# Changing a nanobody's loops against a Paenibacillus permease

The target was a permease from Paenibacillus, possibly just one domain of it.

Target sequence: MKKIMKKLSFWLPLLSSFVCLYNLSGADDKNLLLFLTSPLLLWLNPQLTDLHYSMNSERAFQFILYGIHFFFWLITGFIIDWMFARYKSKNKI

The site was largely helical, mixing hydrophobic and polar side chains, and the binder was a nanobody (VHH).

Starting binder: EVQLVESGGGLVQPGGSLTLSCAASGFLFFLYNMAWYRQAPGKKRELVAGVFVLGGTNYMDSVKGRFTISRDNAKNSVYLQMNSLRAEDTAVYYCAAGPLAYPEPDYWGQGTLVTVSS

A model of the two together, with the target as the first chain:
Amino acid sequence: MKKIMKKLSFWLPLLSSFVCLYNLSGADDKNLLLFLTSPLLLWLNPQLTDLHYSMNSERAFQFILYGIHFFFWLITGFIIDWMFARYKSKNKI
Amino acid sequence: EVQLVESGGGLVQPGGSLTLSCAASGFLFFLYNMAWYRQAPGKKRELVAGVFVLGGTNYMDSVKGRFTISRDNAKNSVYLQMNSLRAEDTAVYYCAAGPLAYPEPDYWGQGTLVTVSS
């Protein structure tokens, strides 16, 4: 528990989950906070617009956005944690 | 208050050119997808061109190569350059703003009439 709580791969997805819950509550007007806190969502905007047009369920589409948001921050957290681990390993010699 | 104000419409001869402008206010323009729609009498409103937040564009097939959409986030403005105009391009043109990843716009302008007639 303590070791995982020092890692960004824990905190970044946790914070992403709070942003997604804020959006799910209806408080994030026009998905603004959701998109502002994920560069990947902004970059994928055209493809997501096409996907939304092809989908029959607004709820399913919204949870796709949440999945992309969470996954982006999870991967970002792992990359940063890996970089810090490599730095510490290099300096132990 | 959200406002979308179109300008630049008018009467033009076939083969002519016209530039439509849309000035936006009252919302975070740089976070919205912008588009031009048109509606001819007795027809459904149709998407003419769109420009996404990061600059990507799409066009209806009949206007590709003739129309160019662009946006200027510093001026909160979107433009439609219409070249090689045809009689079938005659319509009321509407500026529209939509949320990210949503195909249906939230905000509409009042429209500007474009008439292509000899």
């Amino acid at each position: 528990m303590k070791k995982i709580m020092k890692k960004l791969s824990f905190w970044l997805p946790l914070l992403s989950s709070f942003v997604c819950l804020y959006n799910l509550s209806g408080a994030d007007d026009k998905n603004l906070l959701l998109f502002l806190t994920s560069p990947l969502l902004l970059w994928l905007n055209p493809q997501l617009t096409d996907l939304h047009y092809s989908m029959n369920s607004e709820r399913a589409f919204q949870f796709i956005l949440y999945g992309i948001h969470f996954f982006f921050w999870l991967i970002t957290g792992f990359i940063i944690d890996w970089m810090f681990a490599r730095y510490k390993s290099k300096n132990k010699i | 208050e959200v406002q979308l104000v179109e300008s630049g419409g008018g009467l033009v001869q076939p083969g002519g050119s016209l530039t439509l402008s849309c000035a936006a206010s009252g919302f975070l323009f740089f976070l919205y997808n912008m588009a031009w729609y048109r509606q001819a009498p007795g027809k459904k409103r149709e998407l003419v061109a769109g420009v996404f937040v990061l600059g990507g564009t799409n066009y209806m097939d009949s206007v590709k190569g003739r129309f160019t959409i662009s946006r200027d986030n510093a001026k909160n403005s979107v433009y439609l350059q219409m070249n090689s105009l045809r009689a079938e391009d005659t319509a009321v043109y509407y500026c529209a703003a939509g949320p990210l990843a949503y195909p249906e716009p939230d905000y509409w302008g009042q429209g500007t009439l474009v008439t292509v007639s000899s």

Numbering is sequential along each chain and follows no antibody scheme. All structures and effects on binding came from computation, not experiment.

The target offered hydrophobic surface at L32, F35, L36, L42, W43, P46, L48 and F61, polar groups at N31, N45, T49, H52, Y53 and Q62, and charges at K30 and D50. The binder engaged it with all its CDR loops, especially CDR3. Each trial modified the current lead, initially the starting design.

## Trial 1: D106W

Binder D106, in CDR3, lay against target K30 and formed a salt bridge with it. Tryptophan here was predicted to be deleterious. The variant could not be placed reliably, perhaps because a bulky neutral ring cannot replace the charge pairing.

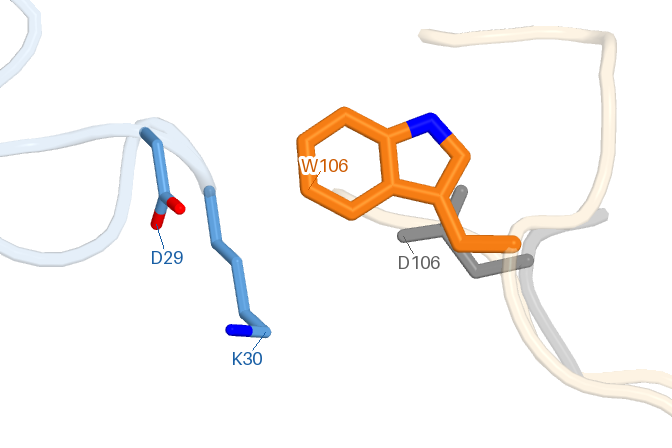
D106W is shown with the old side chain in gray, the new one in orange, and target D29 and K30 in blue. The close-ups each come from a single predicted structure, whose polar contacts are dashed; the text goes by what most predictions agree on, which may be fewer bonds.

## Trial 2: N58R

In CDR2, binder N58 had no persistent partner on the target. With arginine, predicted affinity increased, and this became the current lead. R58 formed a salt bridge with target D50, probably because it had both the reach and the positive charge that asparagine lacked.

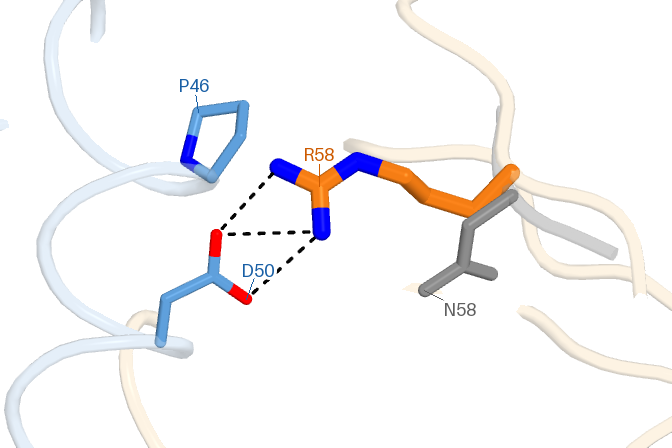
N58R is shown with target P46 and D50.

## Trial 3: V53K

Binder V53, also in CDR2, only grazed target N45. Lysine brought a large predicted loss. No dependable pose emerged, and a long, charged side chain may have been hard to accommodate near target F35 and L42.

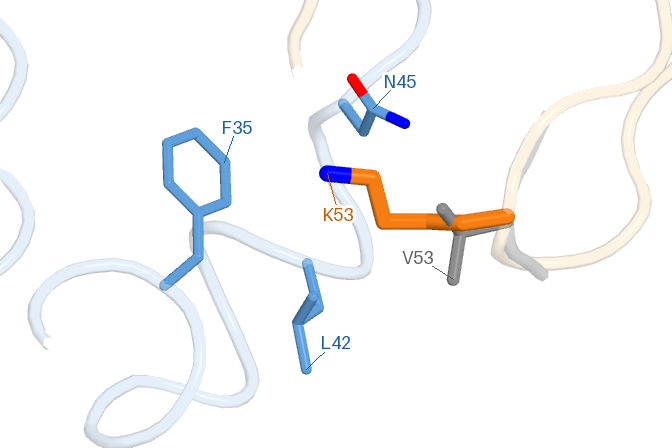
V53K is laid onto the earlier pose, with target F35, L42 and N45.

## Trial 4: L100Y and P103S

In the binder's CDR3, L100 rested on target F35 and N45, and P103 on target T49, H52 and Y53. The pair of changes was computed to be strongly unfavorable, and the binding mode became uncertain. Tyrosine may have been too bulky, or losing proline may have loosened the loop.

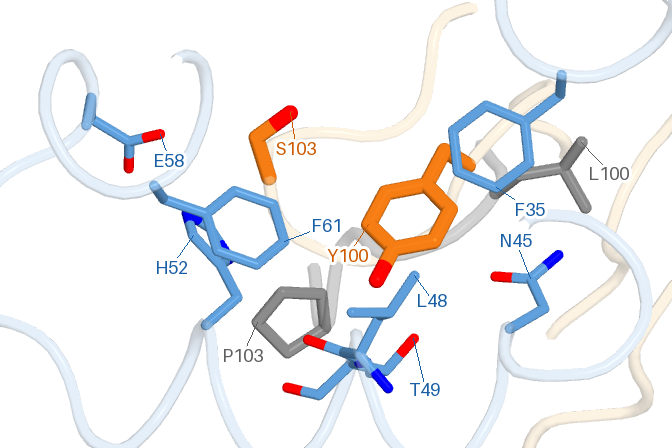
L100Y and P103S are shown with target residues including F35, N45, T49 and H52.

## Trial 5: Y32D and F52N

Binder Y32 in CDR1 brushed target K30, while binder F52 in CDR2 covered target P46 and T49. Predicted affinity decreased sharply, with no convincing placement. Aromatic rings pack well against proline, so losing F52 was a plausible cause, though Y32D could have contributed.

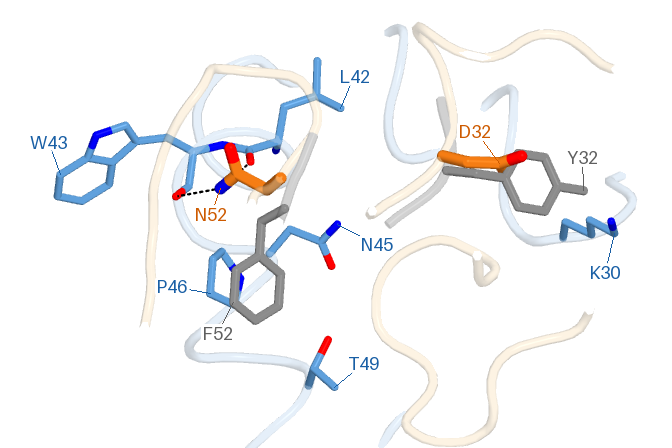
Y32D and F52N are shown with target residues including K30, P46 and T49.

## Trial 6: A101L

Binder A101, in CDR3, tucked its methyl against target F35, L48 and F61, and its backbone hydrogen-bonded to target N45 and H52. The leucine variant was expected to be a much weaker binder. It had no reliable pose, suggesting too little room where the backbone approached the target so closely.

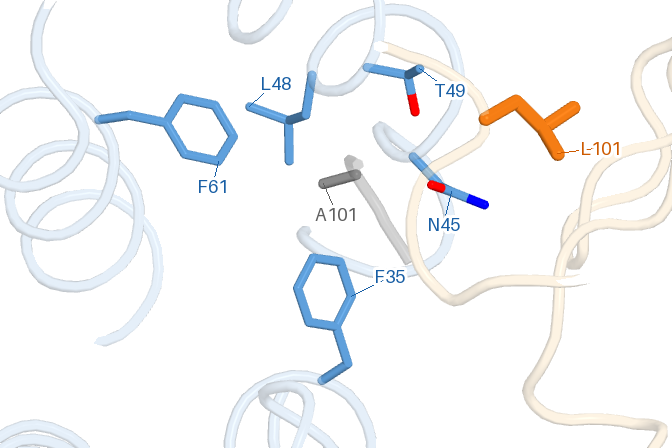
A101L is laid onto the earlier pose, with target F35, N45, L48, T49 and F61.

## Trial 7: L100M

Binder L100, against target F35 and N45, was changed to methionine. The result was a predicted gain, and it was carried forward. M100 kept those contacts and also reached target L42, while the backbone of binder A101 gained a hydrogen bond to target T49. The flexible, unbranched side chain probably let the loop settle more closely.

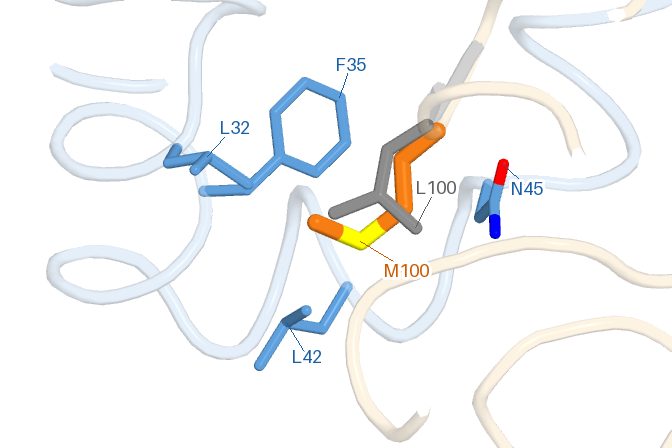
L100M is shown with target L32, F35, L42 and N45.

## Trial 8: A101M

Binder A101 still faced target F35, L48 and F61, its backbone now bonded to N45, T49 and H52. Methionine was predicted to be strongly deleterious. M101 touched only target T49, and the backbone bonds disappeared. Binder M100 lost target L42 and N45, and binder Y102 its bond to target N31, although binder F52 gained N45. The extra bulk seemed to have displaced the loop.

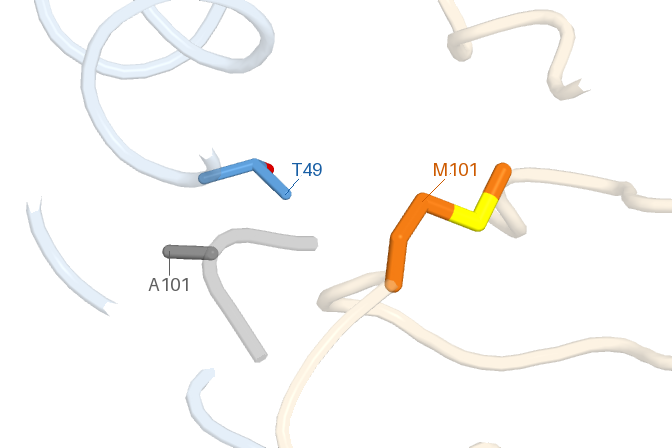
A101M is shown with target T49, the old binder laid onto the new pose.

## Trial 9: F30A and A101G

Binder F30 in CDR1 made no lasting contact, whereas the A101 methyl met target F35, L48 and F61. Trimming both was computed to be favorable, and both changes entered the current lead. G101 gave up that packing but retained the backbone bonds. Binder Y102 exchanged its bond to target N31 for contact with K30. The backbone at 101 apparently mattered more than the methyl, though either change could have supplied the gain.

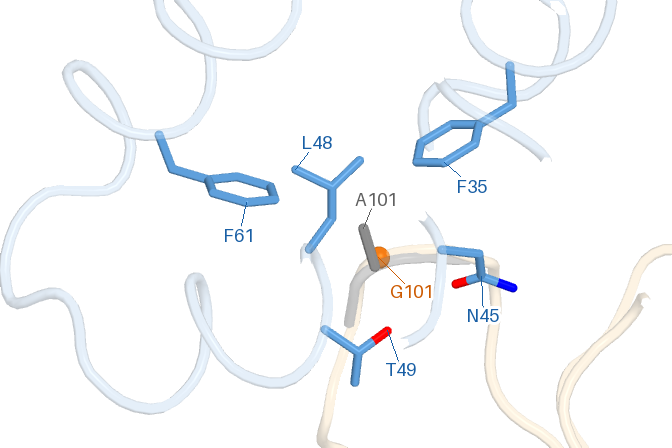
A101G is shown with target F35, N45, L48, T49 and F61.

## Trial 10: Y102L and P103L

In CDR3, binder Y102 leaned on target K30 and H52, and P103 on target T49, H52 and Y53. A large predicted loss followed, and the pose shifted. L102 met target L48, H52 and F61, but L103 only skimmed T49 and Y53. Despite some new packing elsewhere, binder L31 lost target L32 and L36, and binder N33 its bond to N45. A reshaped CDR3 may have pulled CDR1 out of position.

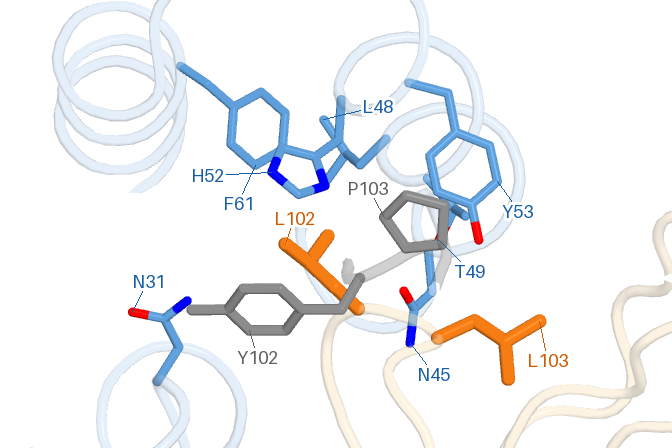
Y102L and P103L are shown with target residues including L48, T49, H52, Y53 and F61.

## Trial 11: N33L and R58L

Binder N33 in CDR1 hydrogen-bonded to target N45, and binder R58 paired with target D50. With leucine at both positions, predicted affinity decreased steeply. No trustworthy pose remained, plausibly because leucine can make neither polar interaction.

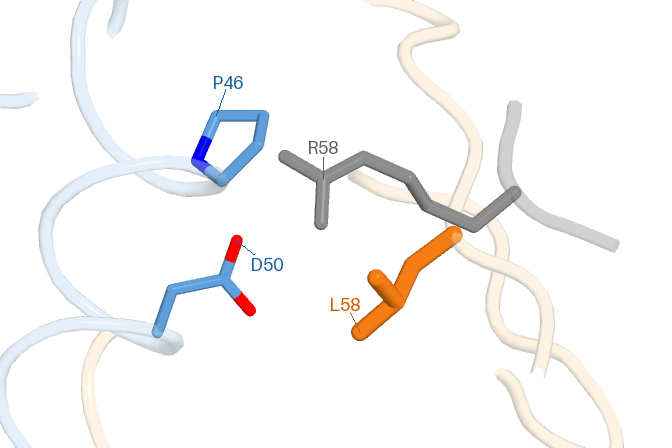
R58L is shown with target P46 and D50.

## Trial 12: G98I and Y102S

Binder G98 in CDR3 had no regular partner, while Y102 lay against target K30 and H52. Together the changes were predicted to be neutral, and neither was kept. I98 found no steady contact, and S102 just grazed target T49 and H52. Binder D106 gained packing against K30, while G101 lost its bond to T49. The tyrosine ring seemed dispensable, unless the changes offset each other.

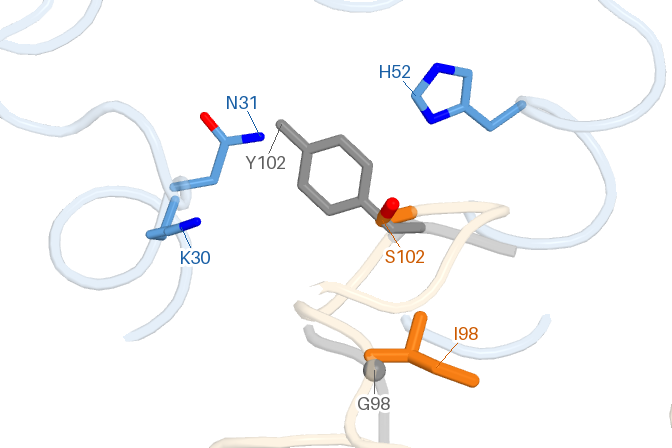
G98I and Y102S are shown with target K30, N31 and H52.

## Trial 13: M100L

Binder M100, touching target F35, L42 and N45, was returned to leucine. This was computed to be unfavorable. The L42 contact vanished, as did the bond from binder G101 to target T49, supporting the idea that methionine helped seat the neighboring backbone.

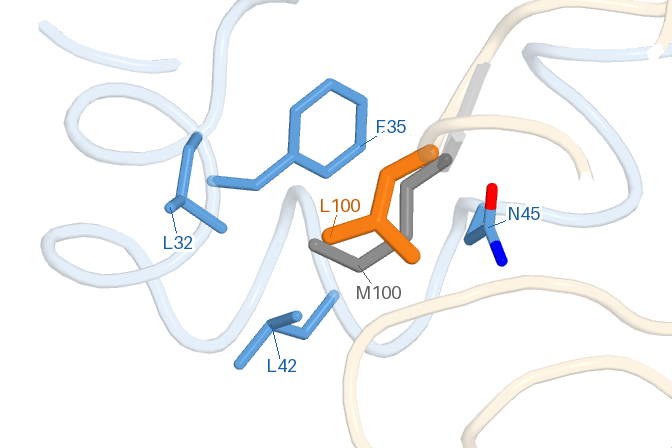
M100L is shown with target L32, F35, L42 and N45.

## Trial 14: Y102R

Binder Y102, against target K30 and H52, was now changed alone. The arginine variant was expected to be a weaker binder. Yet R102 retained H52, hydrogen-bonded to the backbone of target D29 and formed a salt bridge with target E58. The contacts did not explain the result.

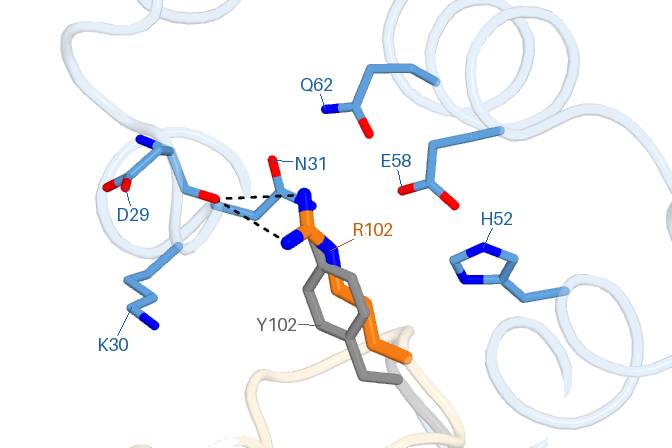
Y102R is shown with target residues including D29, K30, H52 and E58.

## Trial 15: N33Y and F52L

Binder N33 bonded to target N45, and binder F52 sat over target P46 and T49. Replacing both was predicted to be highly deleterious, leaving the pose unresolved. Tyrosine may have crowded N45, or leucine may have covered P46 poorly; the trial could not separate them.

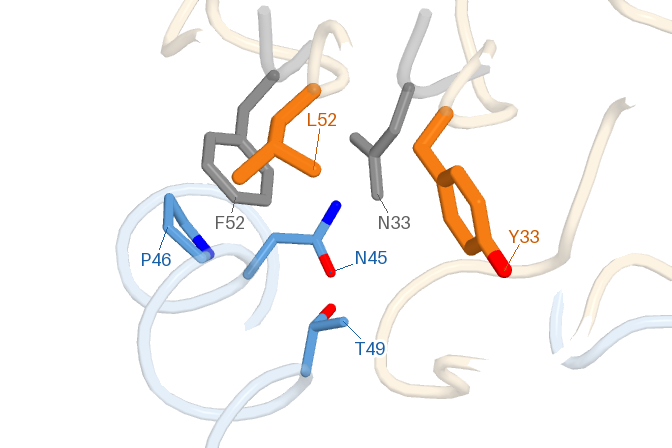
N33Y and F52L are shown with target N45, P46 and T49.

## Trial 16: R58G

Binder R58, the partner of target D50, was cut back to glycine. Predicted affinity decreased. G58 made no stable contact, pointing to the missing salt bridge as the likely cost.

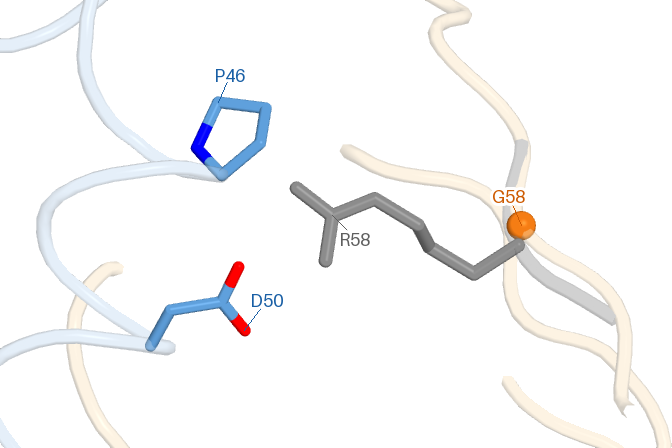
R58G is shown with target P46 and D50.

## Trial 17: L31G and G56V

Binder L31 in CDR1 rested on target L32 and L36, while G56 in CDR2 had no consistent contact. The combination was predicted to be beneficial and became the current lead. G31 scarcely reached target L32, but binder L28 now packed there. V56 met target P46, binder F52 gained target N45, and binder Y102 lost K30. Added CDR2 packing may have outweighed the missing leucine, though neither change was tested alone.

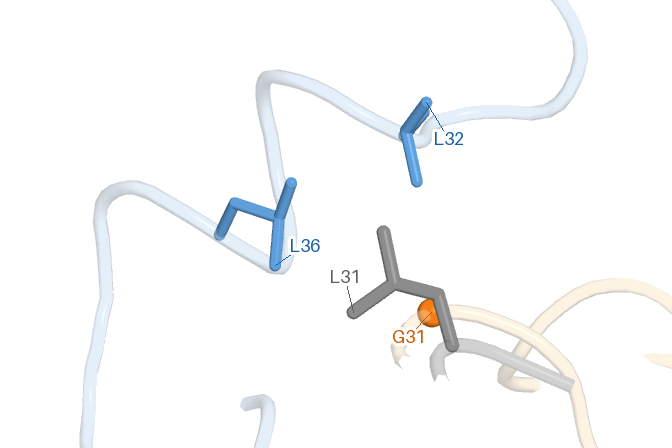
L31G is shown with target L32 and L36.

## Trial 18: R58F

Binder R58, still paired with target D50, was replaced by phenylalanine. This gave a predicted loss. F58 found no lasting partner, suggesting that size could not substitute for charge.

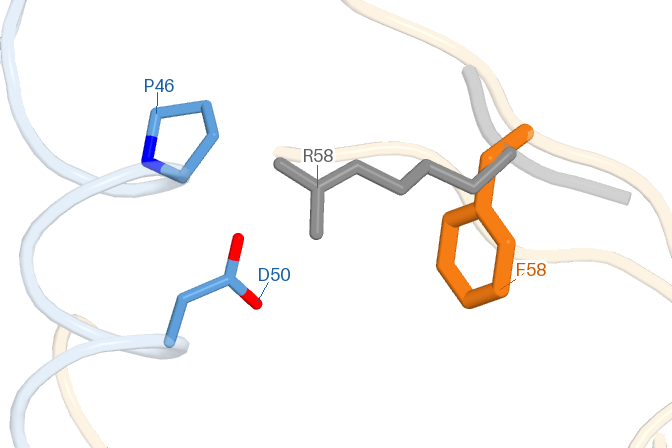
R58F is shown with target P46 and D50.

## The design with F30A, L31G, G56V, N58R, L100M and A101G

The best design came from trial 17. It was expected to be a much stronger binder than the start, with moderate confidence in its modelled interface.

Final binder: EVQLVESGGGLVQPGGSLTLSCAASGFLFAGYNMAWYRQAPGKKRELVAGVFVLGVTRYMDSVKGRFTISRDNAKNSVYLQMNSLRAEDTAVYYCAAGPMGYPEPDYWGQGTLVTVSS

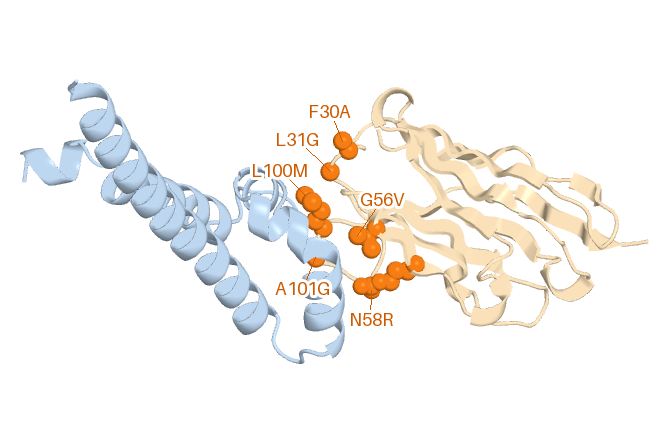
The final complex is shown with the target pale blue, the binder pale orange, and side chains that differ from the start as orange spheres.

The predictions favored a CDR3 backbone held close to target N45, T49 and H52. That called for a tiny residue at binder position 101, glycine or alanine, beside a methionine at 100 reaching target F35 and L42. They also favored arginine at binder position 58, opposite target D50, and aspartate over tryptophan at 106, opposite target K30.

Hydrophobic binder residues F52, L54 and V56 covered the target from L42 to P46. Keeping aromatic F52, hydrogen-bonding N33 and rigid P103 on the binder looked prudent, although that evidence came only from paired changes.

The predictions argued against bulk at binder position 101, lysine at 53 and an uncharged residue at 58. They also disfavored arginine at 102, where a new salt bridge did not translate into a predicted gain.